# Minibinder design against a bacterial nuclear transport factor 2 family protein

The target was a bacterial protein of the nuclear transport factor 2 family.

Target sequence: MDDREQKLATLRAILEGFNAHDVDAILRHFSRDCVFESPRGPEPCGRRFEGIEEVHRGLSARFETIPDVRYDSHGDFVDGDRAVSEWTIRGTTTDGAAIEVRGCDIWTFAPDGRVAVKNSFWKIRDE

Starting minibinder: QPPSLDEILAFLREDDPDLYKELRDAYRQFFAFRRIPDYKDPERRARIEALREAVRRLRERLRERGLRLTAADVLALARYFKEHHQ

Backbone model:
């Protein structure tokens, strides 16, 4: 049992779920008490979603606001219970505006190997 | 003050039915492509450009009436046309 390799496999499965727009497939890797912090929102952390129900809504909102969204991976690494995924997010918002920006997730894993925290960041693109 | 979805739809149906049809068609085509699209496809680019222009014109028409189209309004409009198949 290689926890590092399992965590990397989990992150790849989550990315596949994002690119399939399948929130349920994504969330089966998450703890019931999970947290998602979106890259934008009214708070210093962006916007915080706590627990499976709120996180489901937060992730679903991505697919509603950018219906053609795709993440192109630039790699992952894992160090203990923490991990980073780097990617480019691409798509079109419902008003036709293009999205193309580099970003990352900082992950925290629970002791059972499920995701406890997904903390998302985007580069700030002026304009 | 931002308009409601009902106000936007009433405006489109009563005051600019051609723009209503353009938005409906643009959203229908926008939602018809695959979720993981080929971003290099010129047909996809043309559909996105048509949607952007239709929304830009709606924003301009509402601004002429003192109304500001918000991101929430655009999302609501998109949901409306996604659920209504021509």
């Amino acid at each position: 049992m290689d926890d590092r390799e399992q965590k990397l496999a989990t992150l790849r499965a989550i990315l596949e779920g994002f690119n399939a727009h399948d929130v349920d497939a994504i969330l089966r890797h998450f703890s019931r008490d999970c947290v998602f912090e979106s890259p934008r929102g009214p708070e210093p952390c962006g916007r915080r979603f706590e627990g499976i129900e709120e996180v489901h809504r937060g992730l679903s909102a991505r697919f509603e606001t950018i219906p053609d969204v795709r993440y192109d991976s630039h790699g992952d690494f894992v160090d203990g219970d923490r991990a980073v995924s780097e990617w480019t997010i691409r798509g079109t918002t419902t008003d036709g505006a293009a999205i193309e920006v580099r970003g990352c997730d900082i992950w925290t894993f629970a002791p059972d190997g499920r995701v406890a925290v997904k903390n998302s960041f985007w580069k700030i693109r002026d304009e | 003050q931002p308009p409601s979805l009902d106000e936007i739809l009433a405006f489109l149906r009563e005051d600019d039915p051609d723009l209503y049809k353009e938005l409906r068609d643009a959203y229908r085509q926008f939602f018809a492509f695959r979720r993981i699209p080929d971003y290099k496809d010129p047909e996809r680019r043309a559909r996105i450009e048509a949607l952007r222009e239709a929304v830009r014109r709606l924003r301009e028409r509402l601004r002429e009436r003192g109304l500001r189209l918000t991101a929430a309004d655009v999302l609501a409009l998109a949901r409306y046309f996604k659920e209504h198949h021509q």

All structures and outcomes here are computed predictions, and none has been tested by experiment.

1. The first mutant had histidine in place of the binder's Arg35, and according to the prediction it bound worse than the starting design. Arg35, in helix 2, had only grazed target Ala20 and Asp68. The mutant could not be placed on the target with confidence, and such faint contacts did little to explain why. The starting design was kept.

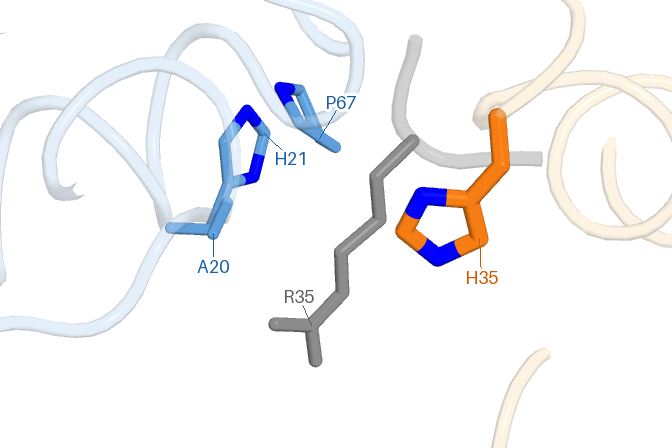
Histidine in place of Arg35 near target Ala20, His21 and Pro67, with the old side chain gray, the new one orange and target residues blue. Only one of the repeated predictions is pictured each time, with dashes for its possible hydrogen bonds; the description keeps to bonds found in a majority of the models.

2. With threonine in place of Leu75, in helix 4, predicted binding was better than for the starting design. Leucine had rested against target Glu64 and Thr65. Threonine kept Glu64, left Thr65, and both touched and hydrogen-bonded to target Thr94, although the binder's Tyr27 and Phe30 stopped packing there. A small side chain with a hydroxyl probably suited these polar neighbors better than a purely hydrophobic one. This became the best design so far.

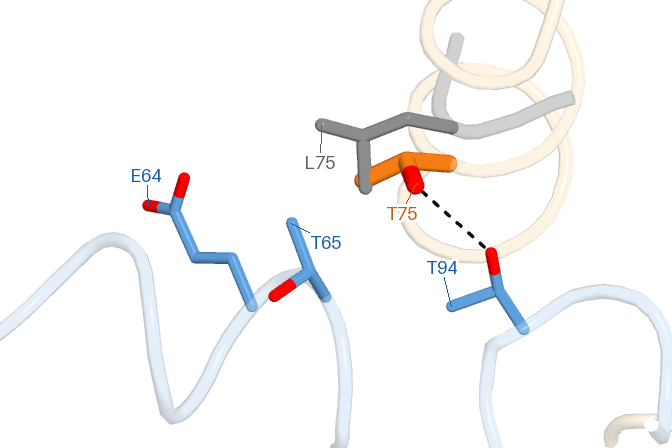
Threonine in place of Leu75, with target Glu64, Thr65 and Thr94.

3. Histidine in place of Arg35, valine in place of Ile36 and methionine in place of Arg44 were expected to impair engagement relative to the best design so far. Arg35 had by now been lying against target His21, whereas histidine found no lasting partner. Valine kept the loop's contact with target Arg70. Methionine, being uncharged, lost the salt bridge from helix 3 to target Asp68, along with the hydrogen bond to target Thr92. The binder's Tyr39 also lost its hydrogen bond to the backbone of target Arg90. The missing polar contacts were a plausible cause, and the swaps were dropped.

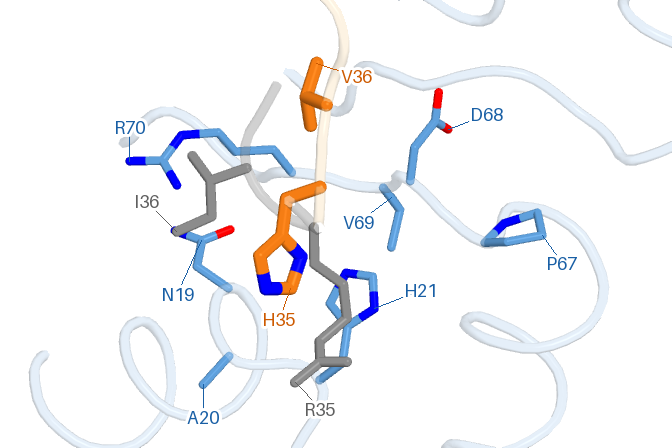
Histidine in place of Arg35 and valine in place of Ile36, with target residues including His21, Asp68 and Arg70.

4. This mutant had alanine in place of Tyr27, arginine in place of Tyr39 and isoleucine in place of Leu51. It was predicted to bind far worse than the best design so far and was discarded. Tyr27, in helix 2, had hydrogen-bonded to the backbone of target Thr94, which an alanine side chain cannot do. Tyr39, in a loop, had made backbone hydrogen bonds with target Asp68, Arg90 and Gly91 and packed against the last two. Leu51, in helix 3, had only brushed target Thr94 and Gly96. No reliable pose emerged, so losing the tyrosines was only a likely explanation.

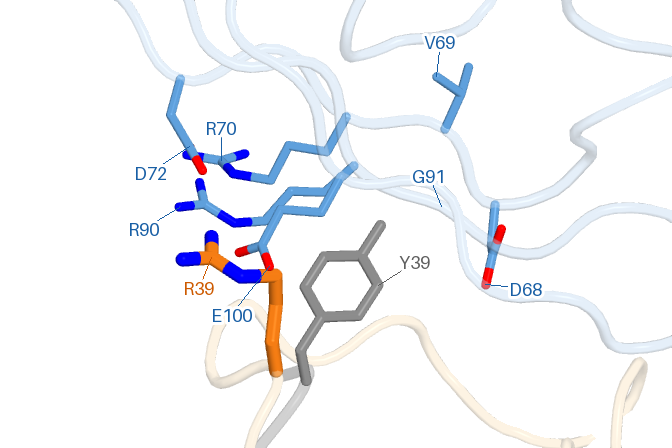
Arginine in place of Tyr39, laid onto the earlier design's pose, with target residues including Asp68, Arg90 and Gly91.

5. With leucine in place of Pro3 and isoleucine in place of Arg34, computed binding improved on the best design so far. Position 3, near the N terminus, made no lasting target contact either way. Arg34, in helix 2, had made none either, but isoleucine settled against target Pro67 and Asp68. Meanwhile the binder's Ile36 left target Arg70, and its Tyr39 and Arg44 lost their hydrogen bonds to target Arg90 and Thr92, respectively. Hydrophobic packing on the proline ring may have outweighed those losses, though neither swap was tested alone. Both were carried forward.

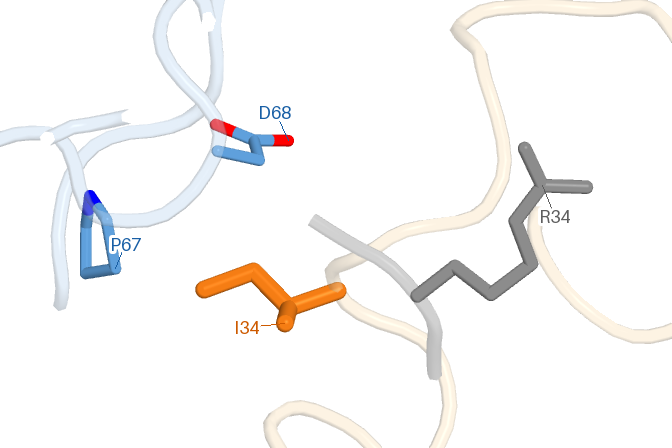
Isoleucine in place of Arg34, with the old binder laid onto the new pose beside target Pro67 and Asp68.

6. Leucine in place of Arg44 and valine in place of Ile48, both in helix 3, were expected to leave engagement far weaker than in the best design so far. Valine still lay against target Thr92 and Gly96, and the binder's Tyr27 regained its packing on target Thr94. Leucine, however, could not replace the salt bridge to target Asp68 and made no stable contact. The lost charge pair was the likelier cause, although the smaller valine may have contributed. Neither swap was kept.

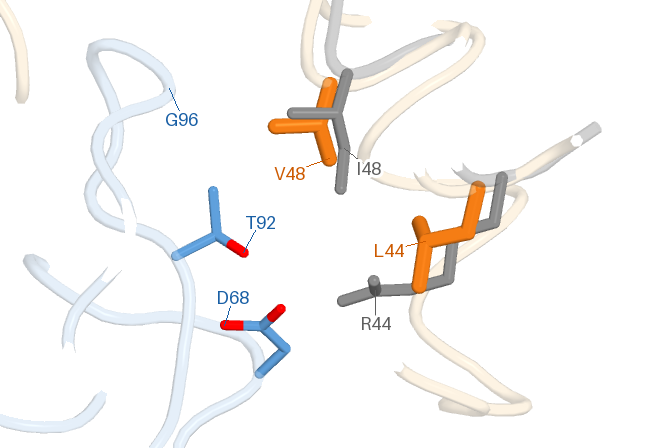
Valine in place of Ile48 and leucine in place of Arg44, with target Asp68, Thr92 and Gly96.

7. According to the prediction, the mutant with valine in place of Leu51 bound far worse than the best design so far. Leucine had been in marginal contact with target Thr94 and Gly96, while valine packed against target Asp95. These contacts did not explain the drop. A shorter, β-branched side chain may have disturbed the seating of helix 3 in this particular sequence. Leucine stayed.

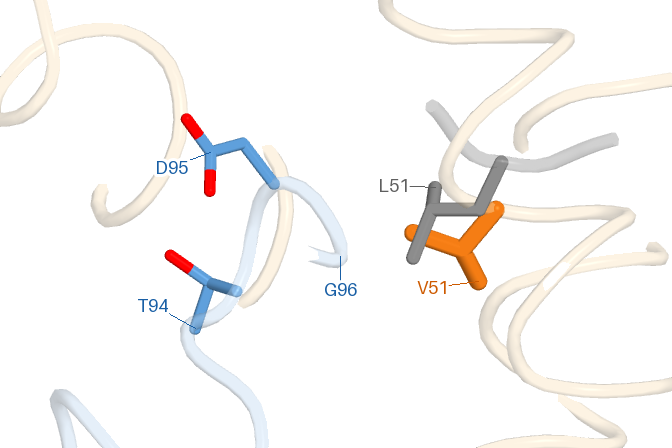
Valine in place of Leu51, with target Thr94, Asp95 and Gly96.

8. With glutamine in place of Tyr27 and tyrosine in place of both Phe30 and Phe31, predicted binding fell far below that of the best design so far. These aromatic residues of helix 2 had spanned two target loops: Tyr27 bonded to the backbone of target Thr94, Phe30 covered target Pro67 and Thr92, and Phe31 also lay on Pro67. The mutant's position on the target was uncertain. Removing one ring and adding hydroxyls to the others may have spoiled a close fit, but no single swap could be blamed, and all were dropped.

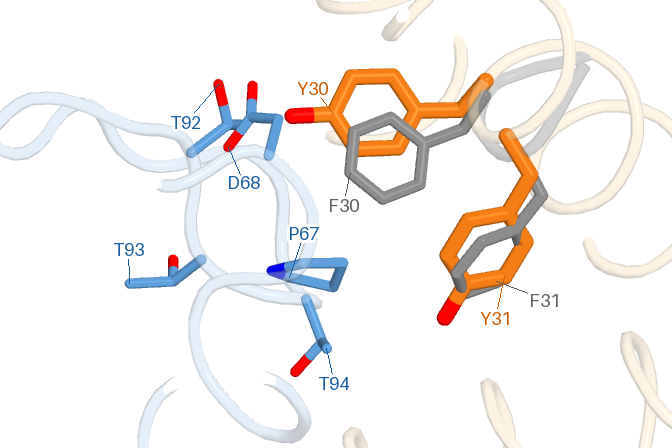
Tyrosine in place of Phe30 and Phe31, laid onto the earlier design's pose, with target residues including Pro67, Thr92 and Thr94.

9. Leucine in place of Phe31, isoleucine in place of Val55 and arginine in place of Val74 were expected to impair engagement severely relative to the best design so far. Phe31 had covered target Pro67. Val55, in helix 3, had met target Asp95, and Val74, in helix 4, had met both Thr94 and Asp95. No trustworthy pose was obtained. Larger side chains may have crowded that target loop, and leucine lacked a flat ring to lay on the proline. The mutant was set aside.

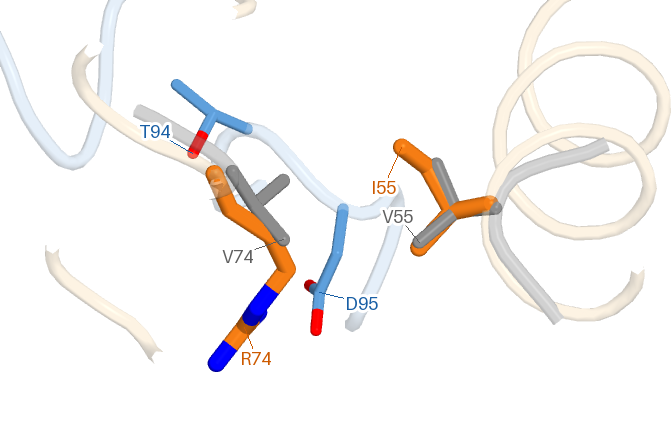
Arginine in place of Val74 and isoleucine in place of Val55, laid onto the earlier design's pose, with target Thr94 and Asp95.

10. This mutant had glycine in place of Pro2, tyrosine in place of Phe31 and alanine in place of Phe33, and it was predicted to bind better than the best design so far. Positions 2 and 33 had no persistent target contact before or after. Tyrosine kept an aromatic ring on target Pro67, so this swap was unlikely to be the sole problem in mutant 8. The binder's Phe30 gained packing on target Thr94, and its Leu51 on target Asp95, suggesting a closer fit around that loop. The gain could not be assigned to one swap, and all three were carried forward.

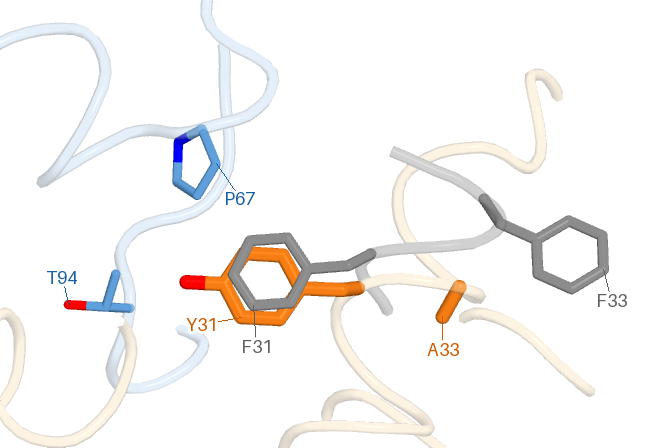
Tyrosine in place of Phe31 and alanine in place of Phe33, with target Pro67 and Thr94.

11. With leucine in place of Ile34, methionine in place of Leu51 and lysine in place of Val55, modelled binding was far worse than for the best design so far. Leucine added target Thr92 to the existing Pro67 and Asp68 contacts, and methionine stayed on target Asp95. Lysine kept valine's packing on Asp95, formed a salt bridge with it and hydrogen-bonded to the backbone of target Thr94. The binder's Arg52 also bonded to the Asp95 backbone. However, its Tyr27 lost the bond to Thr94, Phe30 left target Pro67, and Ile48 left Thr92. The new contacts seemed to come at the expense of the established fit, and the swaps were dropped.

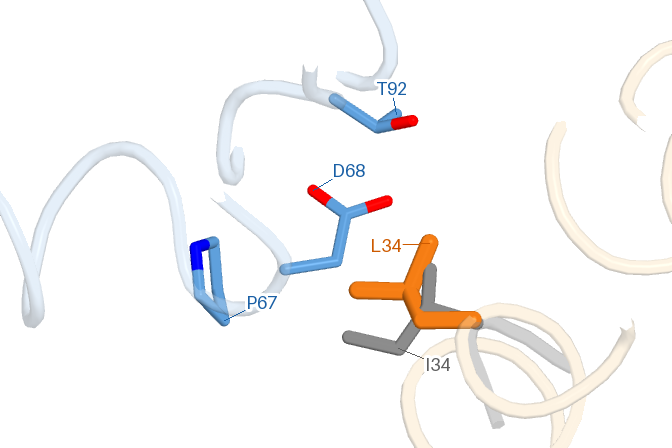
Leucine in place of Ile34, with target Pro67, Asp68 and Thr92.

12. Alanine in place of Arg56 was expected to preserve engagement at about the level of the best design so far. Neither side chain at this helix 3 position held a contact with the target, which probably explained why the charge was dispensable. The swap was not adopted.

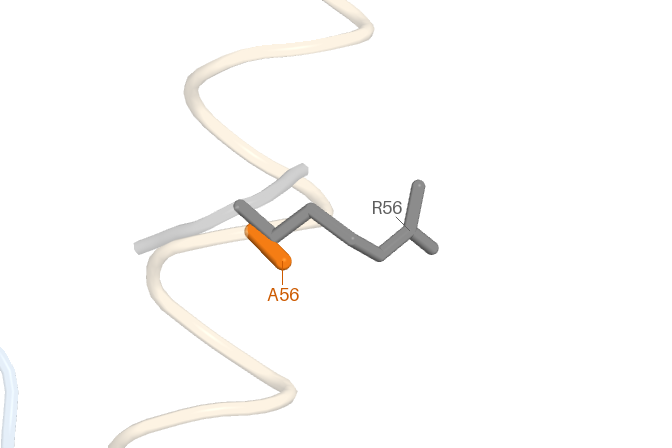
Alanine in place of Arg56, with no target residue close enough to draw.

13. According to the prediction, the mutant with proline in place of Tyr39, valine in place of Leu51 and asparagine in place of His85 bound better than the best design so far. Tyr39 no longer had a lasting target contact, and neither proline nor either residue at position 85 made one. Valine packed on target Asp95 as leucine had. The binder's Ile34, Thr75 and Arg79 gained packing on target Thr92, Thr94 and Glu64, respectively, while its Phe30 left target Pro67. The same valine had fared much worse in mutant 7, so its effect apparently depended on the surrounding sequence, perhaps including a loop stiffened by proline. All three swaps were kept.

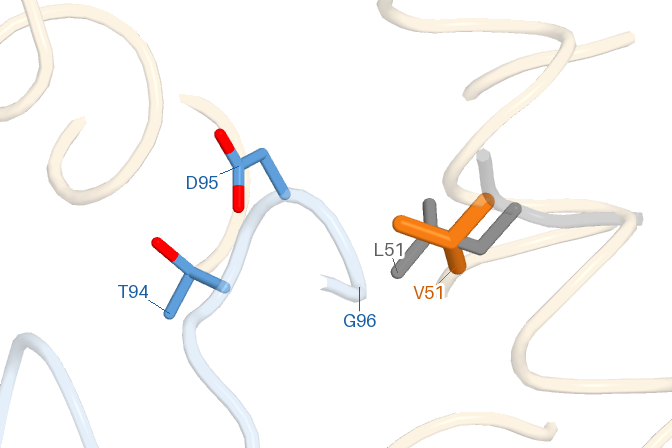
Valine in place of Leu51, with target Thr94, Asp95 and Gly96.

14. With histidine in place of Gln29 and asparagine in place of Lys40, predicted binding was about equal to that of the best design so far. Neither position, one in helix 2 and one in the following loop, engaged the target before or after, so these polar exchanges probably had little to disturb. They were not kept.

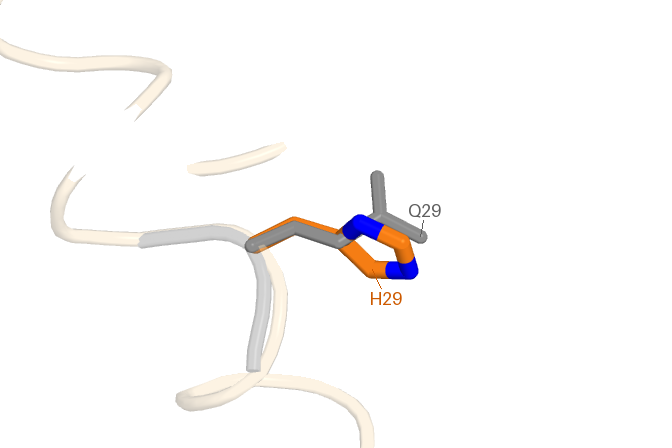
Histidine in place of Gln29, with no target residue in range.

15. Glutamate in place of Asp25 and valine in place of Arg68 were expected to leave engagement much as in the best design so far. Neither binder position, in helix 2 and a loop respectively, had a steady partner on the target in either form. The binder's Ile34 lost its packing on target Thr92, and its Thr75 on target Thr94, apparently at little cost. The swaps were not adopted.

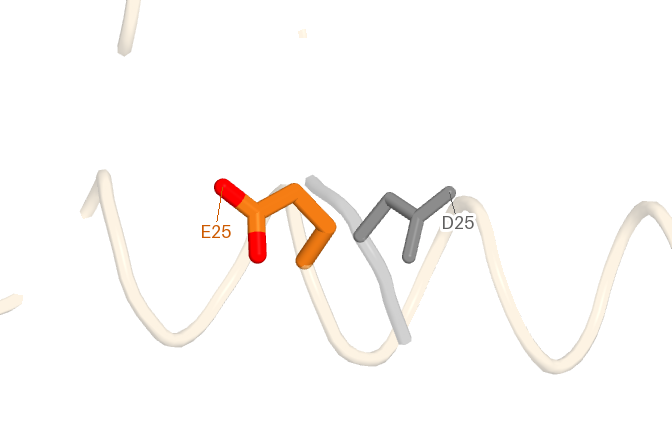
Glutamate in place of Asp25, with no target residue near enough to show.

16. This mutant had aspartate in place of Glu7, asparagine in place of Lys40 and asparagine in place of Asp73. It was predicted to bind about as well as the best design so far, which was retained. These positions, in helix 1, a loop and helix 4, made no lasting target contact before or after, consistent with their tolerance of changes in length and charge.

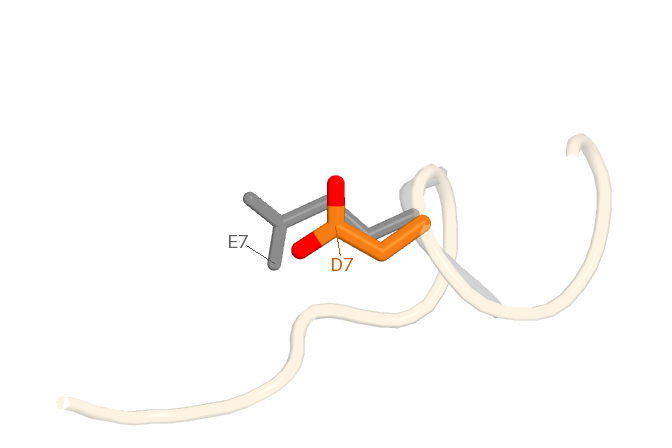
Aspartate in place of Glu7, with no target residue close enough to draw.

17. With glutamine in place of Glu22, computed binding was essentially that of the best design so far. Neither residue at this helix 2 position held on to the target, so removing the charge presumably broke nothing at the interface. Glutamate stayed.

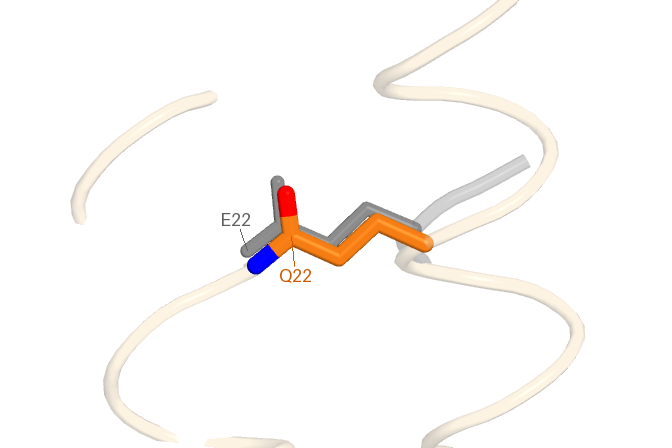
Glutamine in place of Glu22, with no target residue in range.

18. Glutamine in place of Glu22, glutamate in place of Asp25 and aspartate in place of Ala72 were expected to keep engagement near that of the best design so far. The helix 2 swaps again made no stable target contact, and the new charge in helix 4 found no partner, just as alanine had found none. None was carried forward.

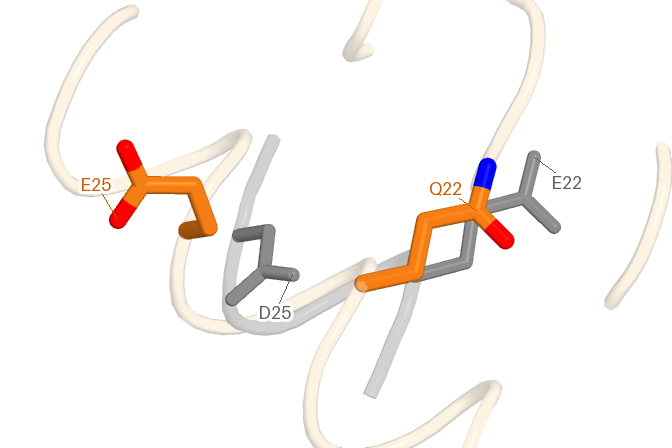
Glutamine in place of Glu22 and glutamate in place of Asp25, with no target residue near enough to show.

19. According to the prediction, the mutant with lysine in place of Arg44, lysine in place of Arg59 and alanine in place of Val74 bound worse than the best design so far. Arg44 had formed a salt bridge with target Asp68 and was again hydrogen-bonding to target Thr92. Lysine kept neither contact, suggesting that arginine's reach and guanidinium group mattered beyond its charge. At position 59, also in helix 3, lysine preserved the salt bridge to target Asp95. Alanine only skimmed target Thr94 and Asp95, where valine had packed. The changes at 44 and 74 were the likelier causes, and the mutant was dropped.

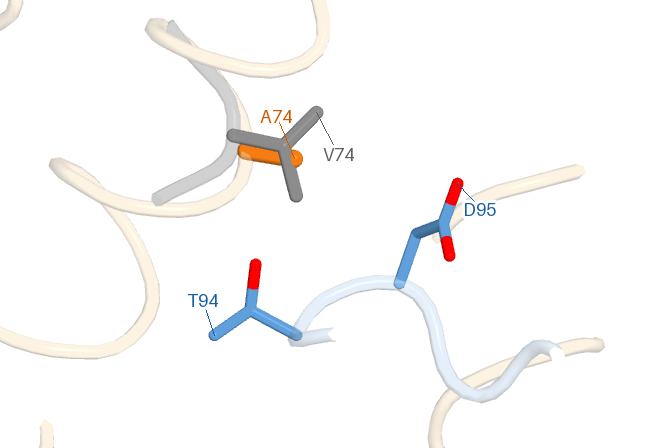
Alanine in place of Val74, with target Thr94 and Asp95.

The best design overall was mutant 13, which combined the swaps of mutants 2, 5, 10 and 13. It was predicted to bind far better than the starting design, with a confidently modelled interface.

Final minibinder: QGLSLDEILAFLREDDPDLYKELRDAYRQFYAAIRIPDPKDPERRARIEAVREAVRRLRERLRERGLRLTAADVTALARYFKEHNQ

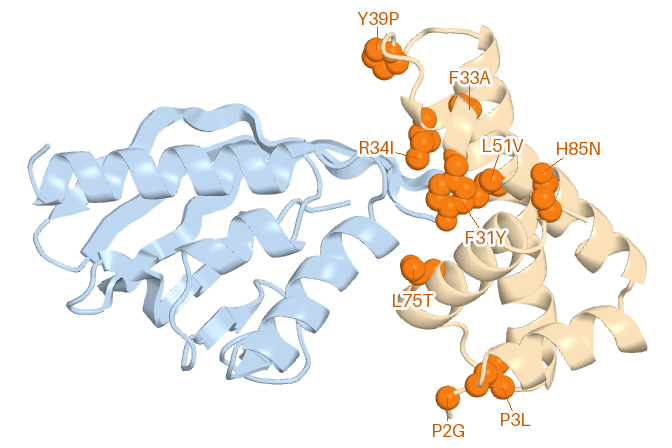
The whole final complex, with the target pale blue, the binder pale orange and side chains that differ from the start as orange spheres.

The predictions favored a binder that surrounded the target's Thr92 to Gly96 segment with helices 2, 3 and 4. From helix 2, Tyr27 hydrogen-bonded to the backbone of target Thr94, and Phe30 packed on Thr92 and Thr94. Target Pro67 was best served by an aromatic ring at binder position 31 and a hydrophobic isoleucine at 34. Compact hydrophobic side chains lined the rest, with the binder's Ile48 on target Thr92 and Gly96, Val51 and Val55 on Asp95, Val74 on Thr94 and Asp95, and Ala78 on Thr94. Threonine at 75, hydrogen-bonded to target Thr94, was the only swap that improved predicted binding when made alone.

The favored design also paired arginines with the target's acidic residues: Arg44 with Asp68, Arg59 with Asp95 and Arg79 with Glu64. Lysine kept the salt bridge at 59, but methionine, leucine and lysine all lost it at 44.

The predictions argued against replacing Arg44 or Tyr27, enlarging Val55, or making Val74 either much larger or smaller, although each of these was tried only alongside other swaps. Histidine at 35 was also disfavored, and valine at 51 depended on its context. Swaps at binder positions 7, 22, 25, 29, 40, 56, 68, 72 and 73 made little predicted difference. Added contacts were no guarantee of better predicted binding, particularly when the existing hold on target Thr92 and Thr94 loosened.